The target was a bacterial putative Se/S carrier protein-like domain-containing protein.

Target sequence: MNDVILFYSTNVALKMEKLVKAGGITAKLIPAPRHLSSDCTFALRFDRRRRAAVERILHNNEIEHAGIHPLDRF

Starting nanobody, numbered sequentially rather than by an antibody scheme: QVQLVESGGGLVQAGGSLRLSCAASGRTISTYDIAWFRQAPGKEREFVAAVNRGGGTFYADSVKGRFTISRDNAKNTVFLQMNSLKPEDTAVYYCAAIRNRGSGSPRGGIAYWGQGTQVTVSS

The two are predicted to dock like this:
Amino acid sequence: MNDVILFYSTNVALKMEKLVKAGGITAKLIPAPRHLSSDCTFALRFDRRRRAAVERILHNNEIEHAGIHPLDRF
Amino acid sequence: QVQLVESGGGLVQAGGSLRLSCAASGRTISTYDIAWFRQAPGKEREFVAAVNRGGGTFYADSVKGRFTISRDNAKNTVFLQMNSLKPEDTAVYYCAAIRNRGSGSPRGGIAYWGQGTQVTVSS
């Protein structure tokens, strides 16, 4: 089961992907799902079981994002 | 309004090269970040490479060292040079123009998508 982080800009999304992967977390950049936001450029998809680690990376690096959402039917 | 048209796809043997073009019309691309995505049958669309307004480049791990993205604002075109092609690179390749938040706009987002160009790499 996967969650996604939504981003407003290309540079921020790519920075976060690098940070997450450097932390040993498998993640993939995809286009932001349209049903989640029309203002976002990219989403970073990761295993929901790693959410606490991902949130720590976001906080510690002050990464601007538009929230974390489940990427199942909802 | 910006229209994006991809070209340069085709059939190539593994180890070969292709150069994709993303030609923009209607308006200059100088204020957009441009990205390539690809989608193989039965799979989700995935990020390949991007070039920002300032010329900075970014690559998915699966293509680093093999693909090179570049932009030519005078020709209003972005290129993707694909070398050392593998069967796993087989996909429809799409370019996208991305409006950055804070570049004279309070909102970011993918503003335009091209129609795609097929790349097929045979073994």

All structures and binding changes described here were computational predictions, and none was checked by experiment.

## Candidate 1: position 108

The first mutation was glycine 108 to proline in the nanobody's CDR3, where the glycine had only brushed the target's Tyr8 and Ser38 to Thr41. The candidate ranked higher and became the baseline. Pro108 packed against the target's Asp39, while the binder's Asn100 gained a hydrogen bond to Thr10 and its Arg101 a backbone hydrogen bond to Tyr8. Proline restricts the backbone and may have steadied the whole loop.

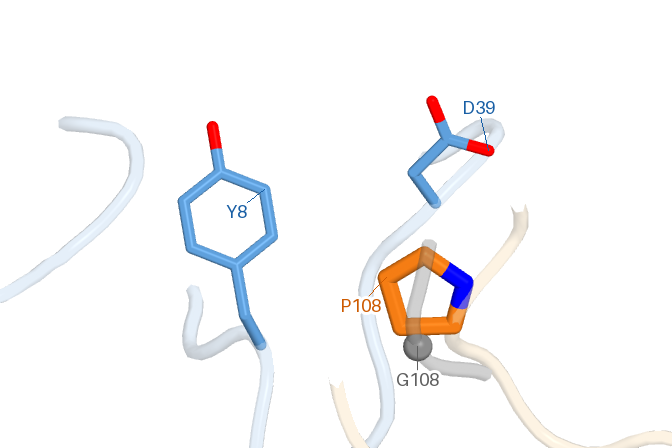
Glycine 108 to proline near Tyr8 and Asp39, with the old side chain gray, the new one orange and target residues blue. Here and below, any dashes link polar atoms that lie close in one sampled model; the description keeps to bonds found in a majority of the models.

## Candidate 2: positions 98, 101 and 108

This candidate changed isoleucine 98 to histidine, arginine 101 to histidine and proline 108 to alanine, all in CDR3. Ile98 had rested on the target's Thr41 and Phe42, Arg101 had engaged Tyr8 and formed a salt bridge with Glu64, and Pro108 had covered Asp39. It ranked far worse, with no reliable binding pose. Lost hydrophobic packing, charge or loop rigidity could each have contributed.

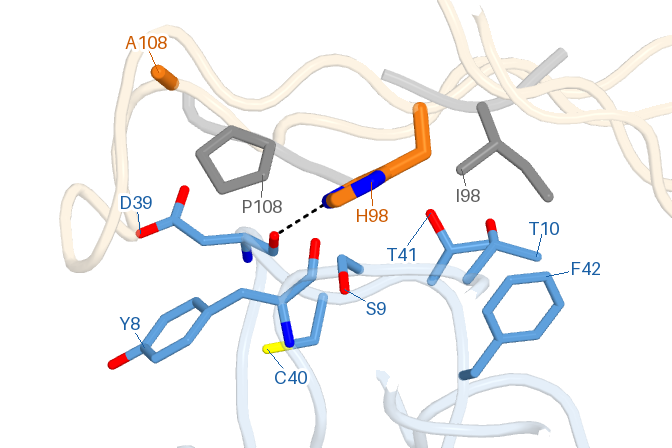
Isoleucine 98 to histidine and proline 108 to alanine, with the target's Tyr8 to Thr10 and Asp39 to Phe42.

## Candidate 3: position 58

In CDR2, phenylalanine 58 to methionine replaced a ring lying against the target's helix residue Leu14. The predicted effect was negative. Met58 touched Thr10, Asn11 and Leu14, but the binder's Asp33 lost its hydrogen bond to Thr10 and its Arg101 lost the one to Tyr8. The binder's Lys64 also came near the target's similarly charged Lys18. A small shift in docking may have outweighed the extra packing.

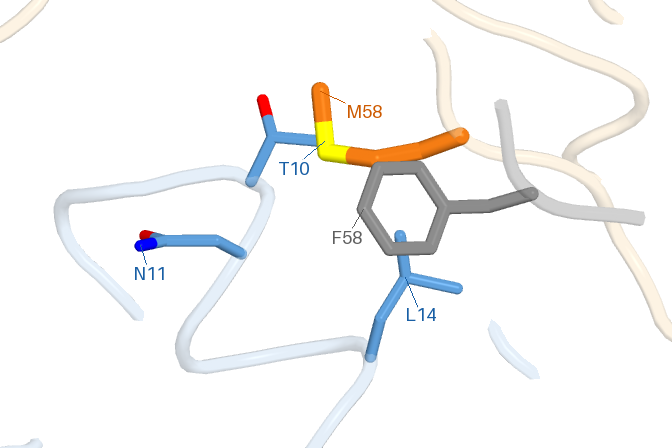
Phenylalanine 58 to methionine beside the target's Thr10, Asn11 and Leu14.

## Candidate 4: positions 33, 58, 107 and 109

The mutations were aspartate 33 to proline, phenylalanine 58 to leucine, arginine 107 to tyrosine and glycine 109 to asparagine. Asp33, in CDR1, had hydrogen-bonded to the target's Thr10, Phe58 had met Leu14, and the two CDR3 residues had grazed the loop around Asp39. The candidate ranked much lower and could not be placed confidently. Proline's side chain cannot accept a hydrogen bond, though that was only one possible cause.

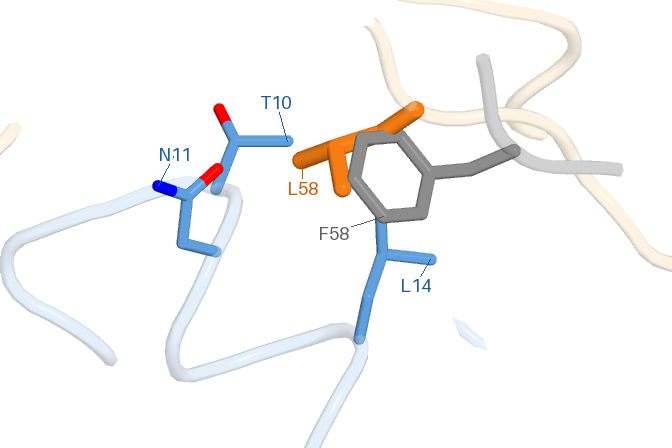
Phenylalanine 58 to leucine, shown with the target's Thr10, Asn11 and Leu14.

## Candidate 5: position 100

Asparagine 100 to threonine altered a CDR3 residue that had packed against the target's Ser9 and hydrogen-bonded to Thr10, including its backbone. The modelled interaction got weaker. Thr100 held no lasting contact, and neighbouring Arg101 lost its backbone bond to the target's Tyr8. Threonine branches close to the main chain, which may have fitted this part of the loop poorly.

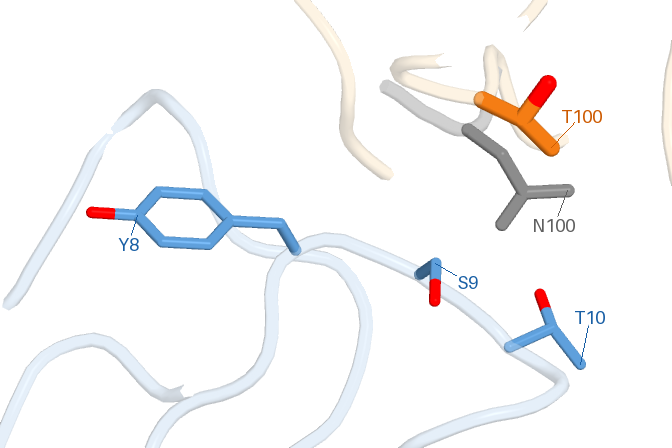
Asparagine 100 to threonine next to the target's Tyr8, Ser9 and Thr10.

## Candidate 6: positions 35, 58, 109 and 110

This candidate combined alanine 35 to glycine, phenylalanine 58 to tryptophan, glycine 109 to arginine and isoleucine 110 to glycine. Ala35 had lightly touched the target's Phe42, and Gly109 its Asp39 to Thr41. Phe58 had packed against Leu14, and Ile110 against Pro31 and Thr41. The predicted effect was strongly negative, and no dependable pose emerged. Removing Ile110's hydrophobic side chain or adding bulk at 58 or 109 could have been responsible.

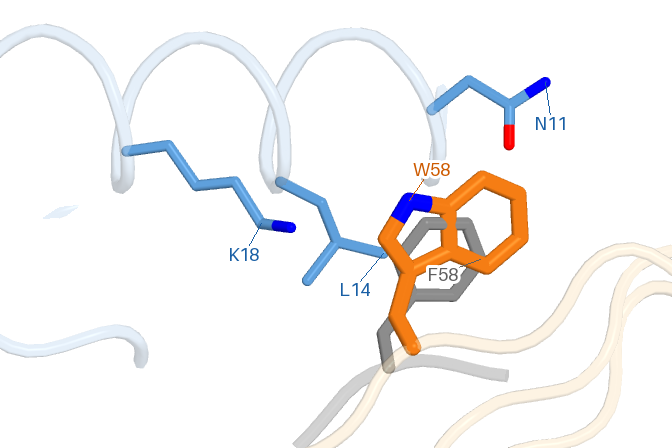
Phenylalanine 58 to tryptophan with the target's Asn11, Leu14 and Lys18.

## Candidate 7: positions 50, 58 and 101

Alanine 50 to leucine and phenylalanine 58 to tyrosine in CDR2 accompanied arginine 101 to lysine. Ala50 had scarcely reached the target's Thr10, Phe58 had covered Leu14, and Arg101 had held Tyr8 and Glu64. The candidate ranked far higher, and all three mutations entered the baseline.

Leu50 packed against the target's Thr10 and Phe42, and Tyr58 stayed on Leu14. Lys101 kept arginine's contacts and added a hydrogen bond from its backbone to Ser9. The binder's Ile98 now reached Thr10 and its Phe37 packed against Ile30, although its Asn100 lost a hydrogen bond to Thr10. Fuller packing and a better-seated positive charge were plausible reasons, but neither was tested alone.

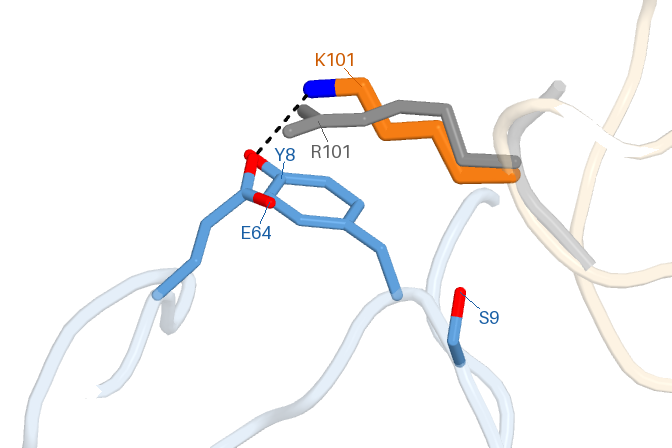
Arginine 101 to lysine beside the target's Tyr8, Ser9 and Glu64.

## Candidate 8: positions 50, 58 and 101 revisited

Next came leucine 50 to asparagine, tyrosine 58 to arginine and lysine 101 to glycine. Leu50 had packed against the target's Thr10 and Phe42, Tyr58 against Leu14, and Lys101 had engaged Tyr8, Ser9 and Glu64. This combination was predicted to impair binding severely and gave no trustworthy pose. Asparagine offered less hydrophobic surface and glycine could form no salt bridge, so several losses may have added up.

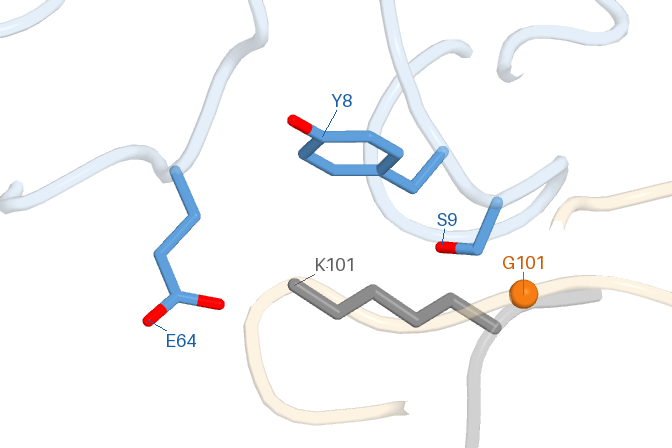
Lysine 101 to glycine with the target's Tyr8, Ser9 and Glu64.

## Candidate 9: position 103

Serine 103 to aspartate changed a CDR3 residue with no persistent target contact. The ranking was essentially unchanged, and the baseline stood. Asp103 found no steady partner either, which probably explained why the added charge mattered so little.

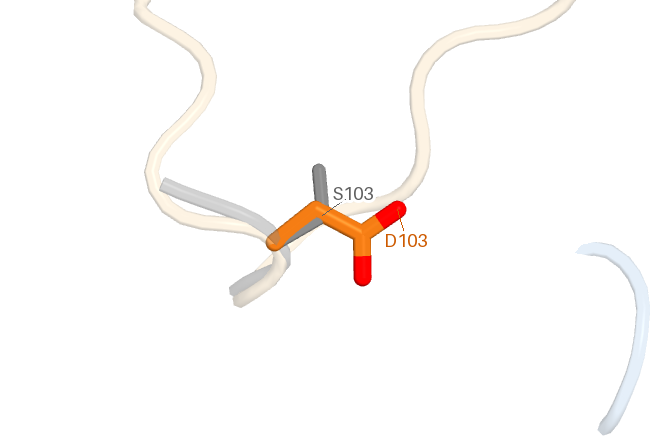
Serine 103 to aspartate, with no target residue near enough to draw.

## Candidate 10: positions 101, 108 and 110

The CDR3 mutations here were lysine 101 to phenylalanine, proline 108 to tyrosine and isoleucine 110 to tyrosine. Lys101 had engaged the target's Tyr8, Ser9 and Glu64, Pro108 its Asp39, and Ile110 its Pro31 and Thr41. The candidate ranked far lower, and its placement was uncertain. The aromatic rings may have crowded the loop, and phenylalanine had no charge to offer Glu64.

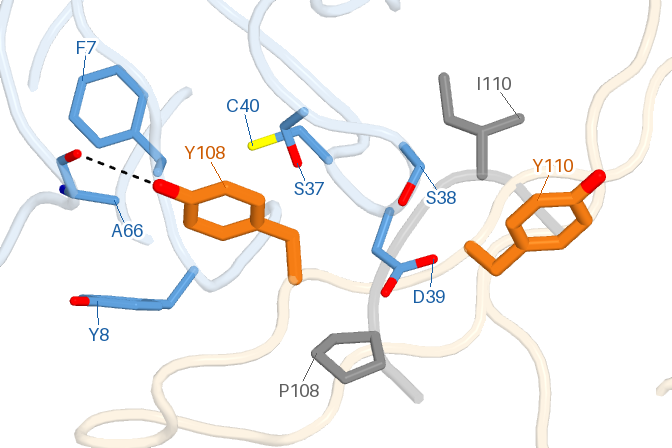
Proline 108 to tyrosine and isoleucine 110 to tyrosine, with target residues including Phe7, Tyr8 and Ser37 to Cys40.

## Candidate 11: positions 33, 50 and 98

Aspartate 33 to arginine, leucine 50 to proline and isoleucine 98 to valine were made together. All three old residues had contacted the target's Thr10, Asp33 through a hydrogen bond. Leu50 and Ile98 had also packed against Phe42, and Ile98 against Thr41. The modelled interaction got much weaker, leaving no credible pose. Arginine replaced a hydrogen-bond acceptor with a donor, proline may have distorted its strand, and valine had less reach, but their effects could not be separated.

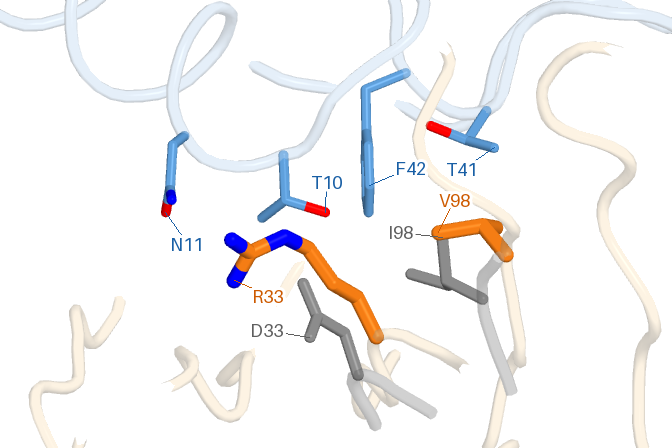
Isoleucine 98 to valine and aspartate 33 to arginine near the target's Thr10, Asn11, Thr41 and Phe42.

## Candidate 12: positions 33, 100, 103 and 105

This candidate carried aspartate 33 to glutamate, asparagine 100 to serine, serine 103 to aspartate and serine 105 to glycine. Asp33 had hydrogen-bonded to the target's Thr10, and Asn100 had met Ser9 and the Thr10 backbone. Neither serine had a steady contact. The set was predicted to improve binding and became the baseline.

The longer Glu33 kept the hydrogen bond and also packed against the target's Thr10. Ser100 retained asparagine's contacts and added a hydrogen bond to Thr10. Asp103 and Gly105 still had no stable partners, and Leu50 lost its packing on Thr10 and Phe42. A closer polar fit around Thr10 may have helped, though no single mutation could be credited.

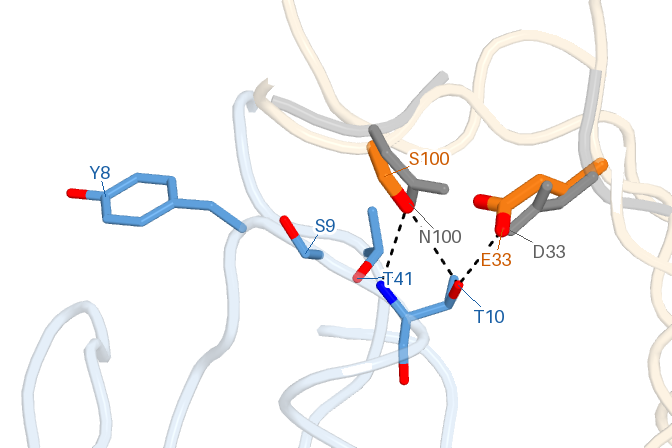
Asparagine 100 to serine and aspartate 33 to glutamate with the target's Tyr8, Ser9, Thr10 and Thr41.

## Candidate 13: position 109

Glycine 109 to arginine put a long side chain where CDR3 had only skimmed the target's Ser38 to Thr41. The candidate ranked much worse. Arg109 hydrogen-bonded to the backbones of the target's Tyr8 and Ser38 and packed against Asp39, Cys40 and Thr41. However, the binder's Ser100 lost its hold on Ser9 and Thr10. The arginine apparently made room for itself at the expense of more valuable interactions.

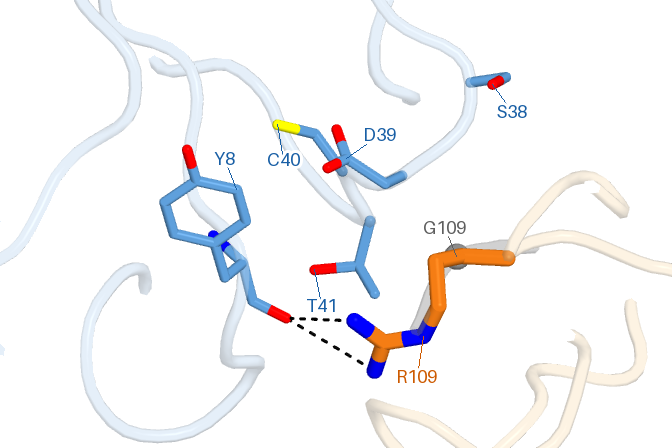
Glycine 109 to arginine among the target's Tyr8 and Ser38 to Thr41.

## Candidate 14: position 100 revisited

Serine 100 to asparagine restored the original residue where serine had touched the target's Ser9 and hydrogen-bonded to Thr10. The predicted effect was neutral, so serine stayed. Asn100 kept the Ser9 packing and the bond to the Thr10 backbone. The binder's Glu33 lost its packing on Thr10, and its Lys101 lost the Ser9 bond and traded the target's Glu64 for Asp39 as a salt-bridge partner. Serine 100 was therefore unlikely to explain candidate 12's gain by itself.

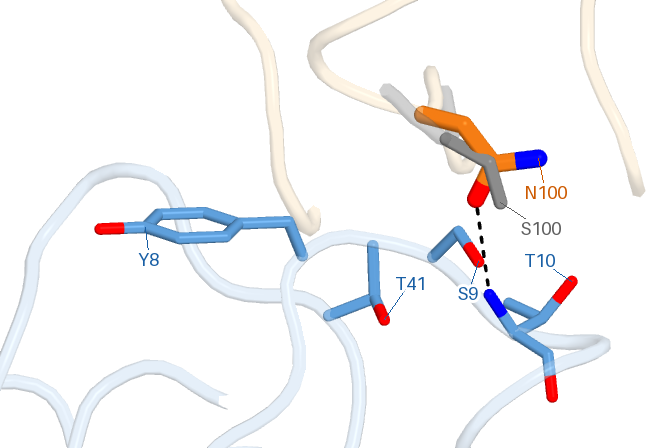
Serine 100 to asparagine beside the target's Tyr8, Ser9, Thr10 and Thr41.

## Candidate 15: positions 50, 101 and 107

The mutations were leucine 50 to valine, lysine 101 to leucine and arginine 107 to leucine. Leu50 had been in faint contact with the target's Thr10 and Leu14. Lys101 had engaged Tyr8, Ser9 and Glu64, while Arg107 had formed a hydrogen bond with Ser38 and a salt bridge with Asp39. The predicted effect was sharply negative, with no convincing pose. Removing both positive charges opposite acidic target residues was a likely, though unisolated, cause.

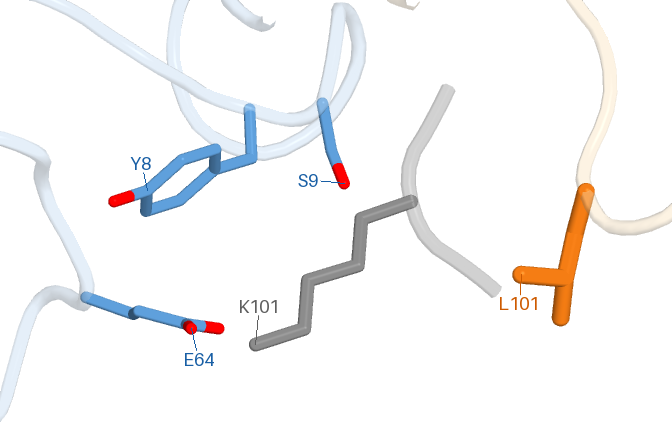
Lysine 101 to leucine, overlaid on the baseline's pose, with the target's Tyr8, Ser9 and Glu64.

## Candidate 16: arginine at position 58

Tyrosine 58 to arginine exchanged the ring on the target's Leu14 for a charged chain. It ranked about level with the baseline and was not kept. Arg58 still packed against Leu14, presumably through its hydrocarbon portion, although the binder's Lys101 lost its bond to Ser9. This pointed to the other two mutations as the likelier trouble in candidate 8.

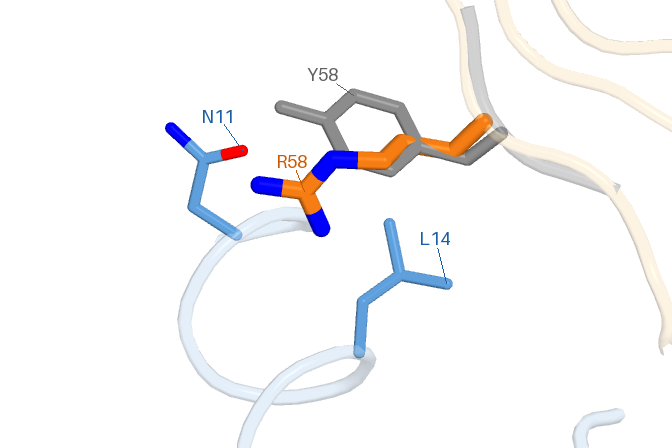
Tyrosine 58 to arginine near the target's Asn11 and Leu14.

## Candidate 17: phenylalanine at position 58

Tyrosine 58 to phenylalanine removed the hydroxyl from the ring covering the target's Leu14. The modelled interaction stayed about as strong, and tyrosine was retained. Phe58 packed against the same residue, so the hydroxyl seemed dispensable. Candidate 7's gain thus more likely came from Leu50, Lys101 or both.

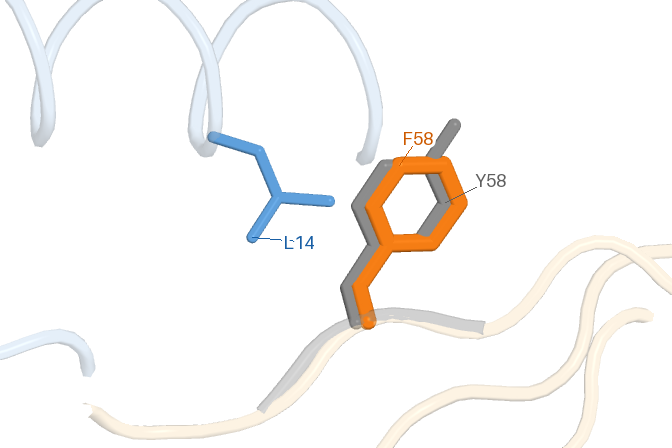
Tyrosine 58 to phenylalanine against the target's Leu14.

## The best design and what the predictions favored

Candidate 12 was the best design overall, ranking far above the start with a confidently predicted interface. It carried Glu33, Leu50, Tyr58, Ser100, Lys101, Asp103, Gly105 and Pro108.

Final sequence: QVQLVESGGGLVQAGGSLRLSCAASGRTISTYEIAWFRQAPGKEREFVALVNRGGGTYYADSVKGRFTISRDNAKNTVFLQMNSLKPEDTAVYYCAAIRSKGDGGPRPGIAYWGQGTQVTVSS

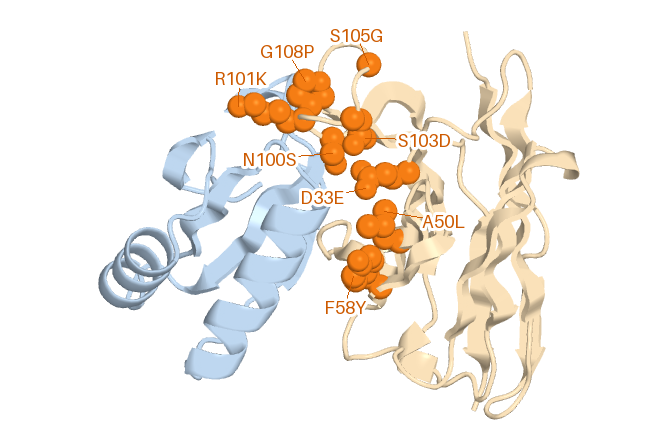
The final complex, with the target pale blue, the binder pale orange and side chains that differ from the start as orange spheres.

Much of the modelled interface came from framework residues that were never varied. The binder's Phe37, Arg45, Phe47 and Trp113 together covered the target's Leu14, Leu29, Pro31 and Phe42, and Phe47 also paired with the Leu29 backbone. The binder's Glu44, Glu46 and Asp61 formed salt bridges with the target's Arg45, Lys28 and Lys21, respectively.

In the binder's loops, the predictions favored an acidic hydrogen-bond acceptor at 33 and serine or asparagine at 100, both facing the target's Thr10. They favored proline at 108 and glycine at 109 beside its Asp39 loop. The best design also had positive charges at 101 and 107, opposite the target's Glu64 and Asp39, and isoleucines at 98 and 110 on the surface around Thr41. Support for those residues, and for leucine at 50, came only from combined mutations. Position 58 needed to cover the target's Leu14, which tyrosine, phenylalanine and arginine did about equally well, while 103 accepted serine or aspartate.

The predictions argued against methionine at 58, threonine at 100, arginine at 109, and combinations that removed the charge at 101. Added contacts were not favored when they cost the binder its hydrogen bonds to the target's Tyr8 to Thr10 segment.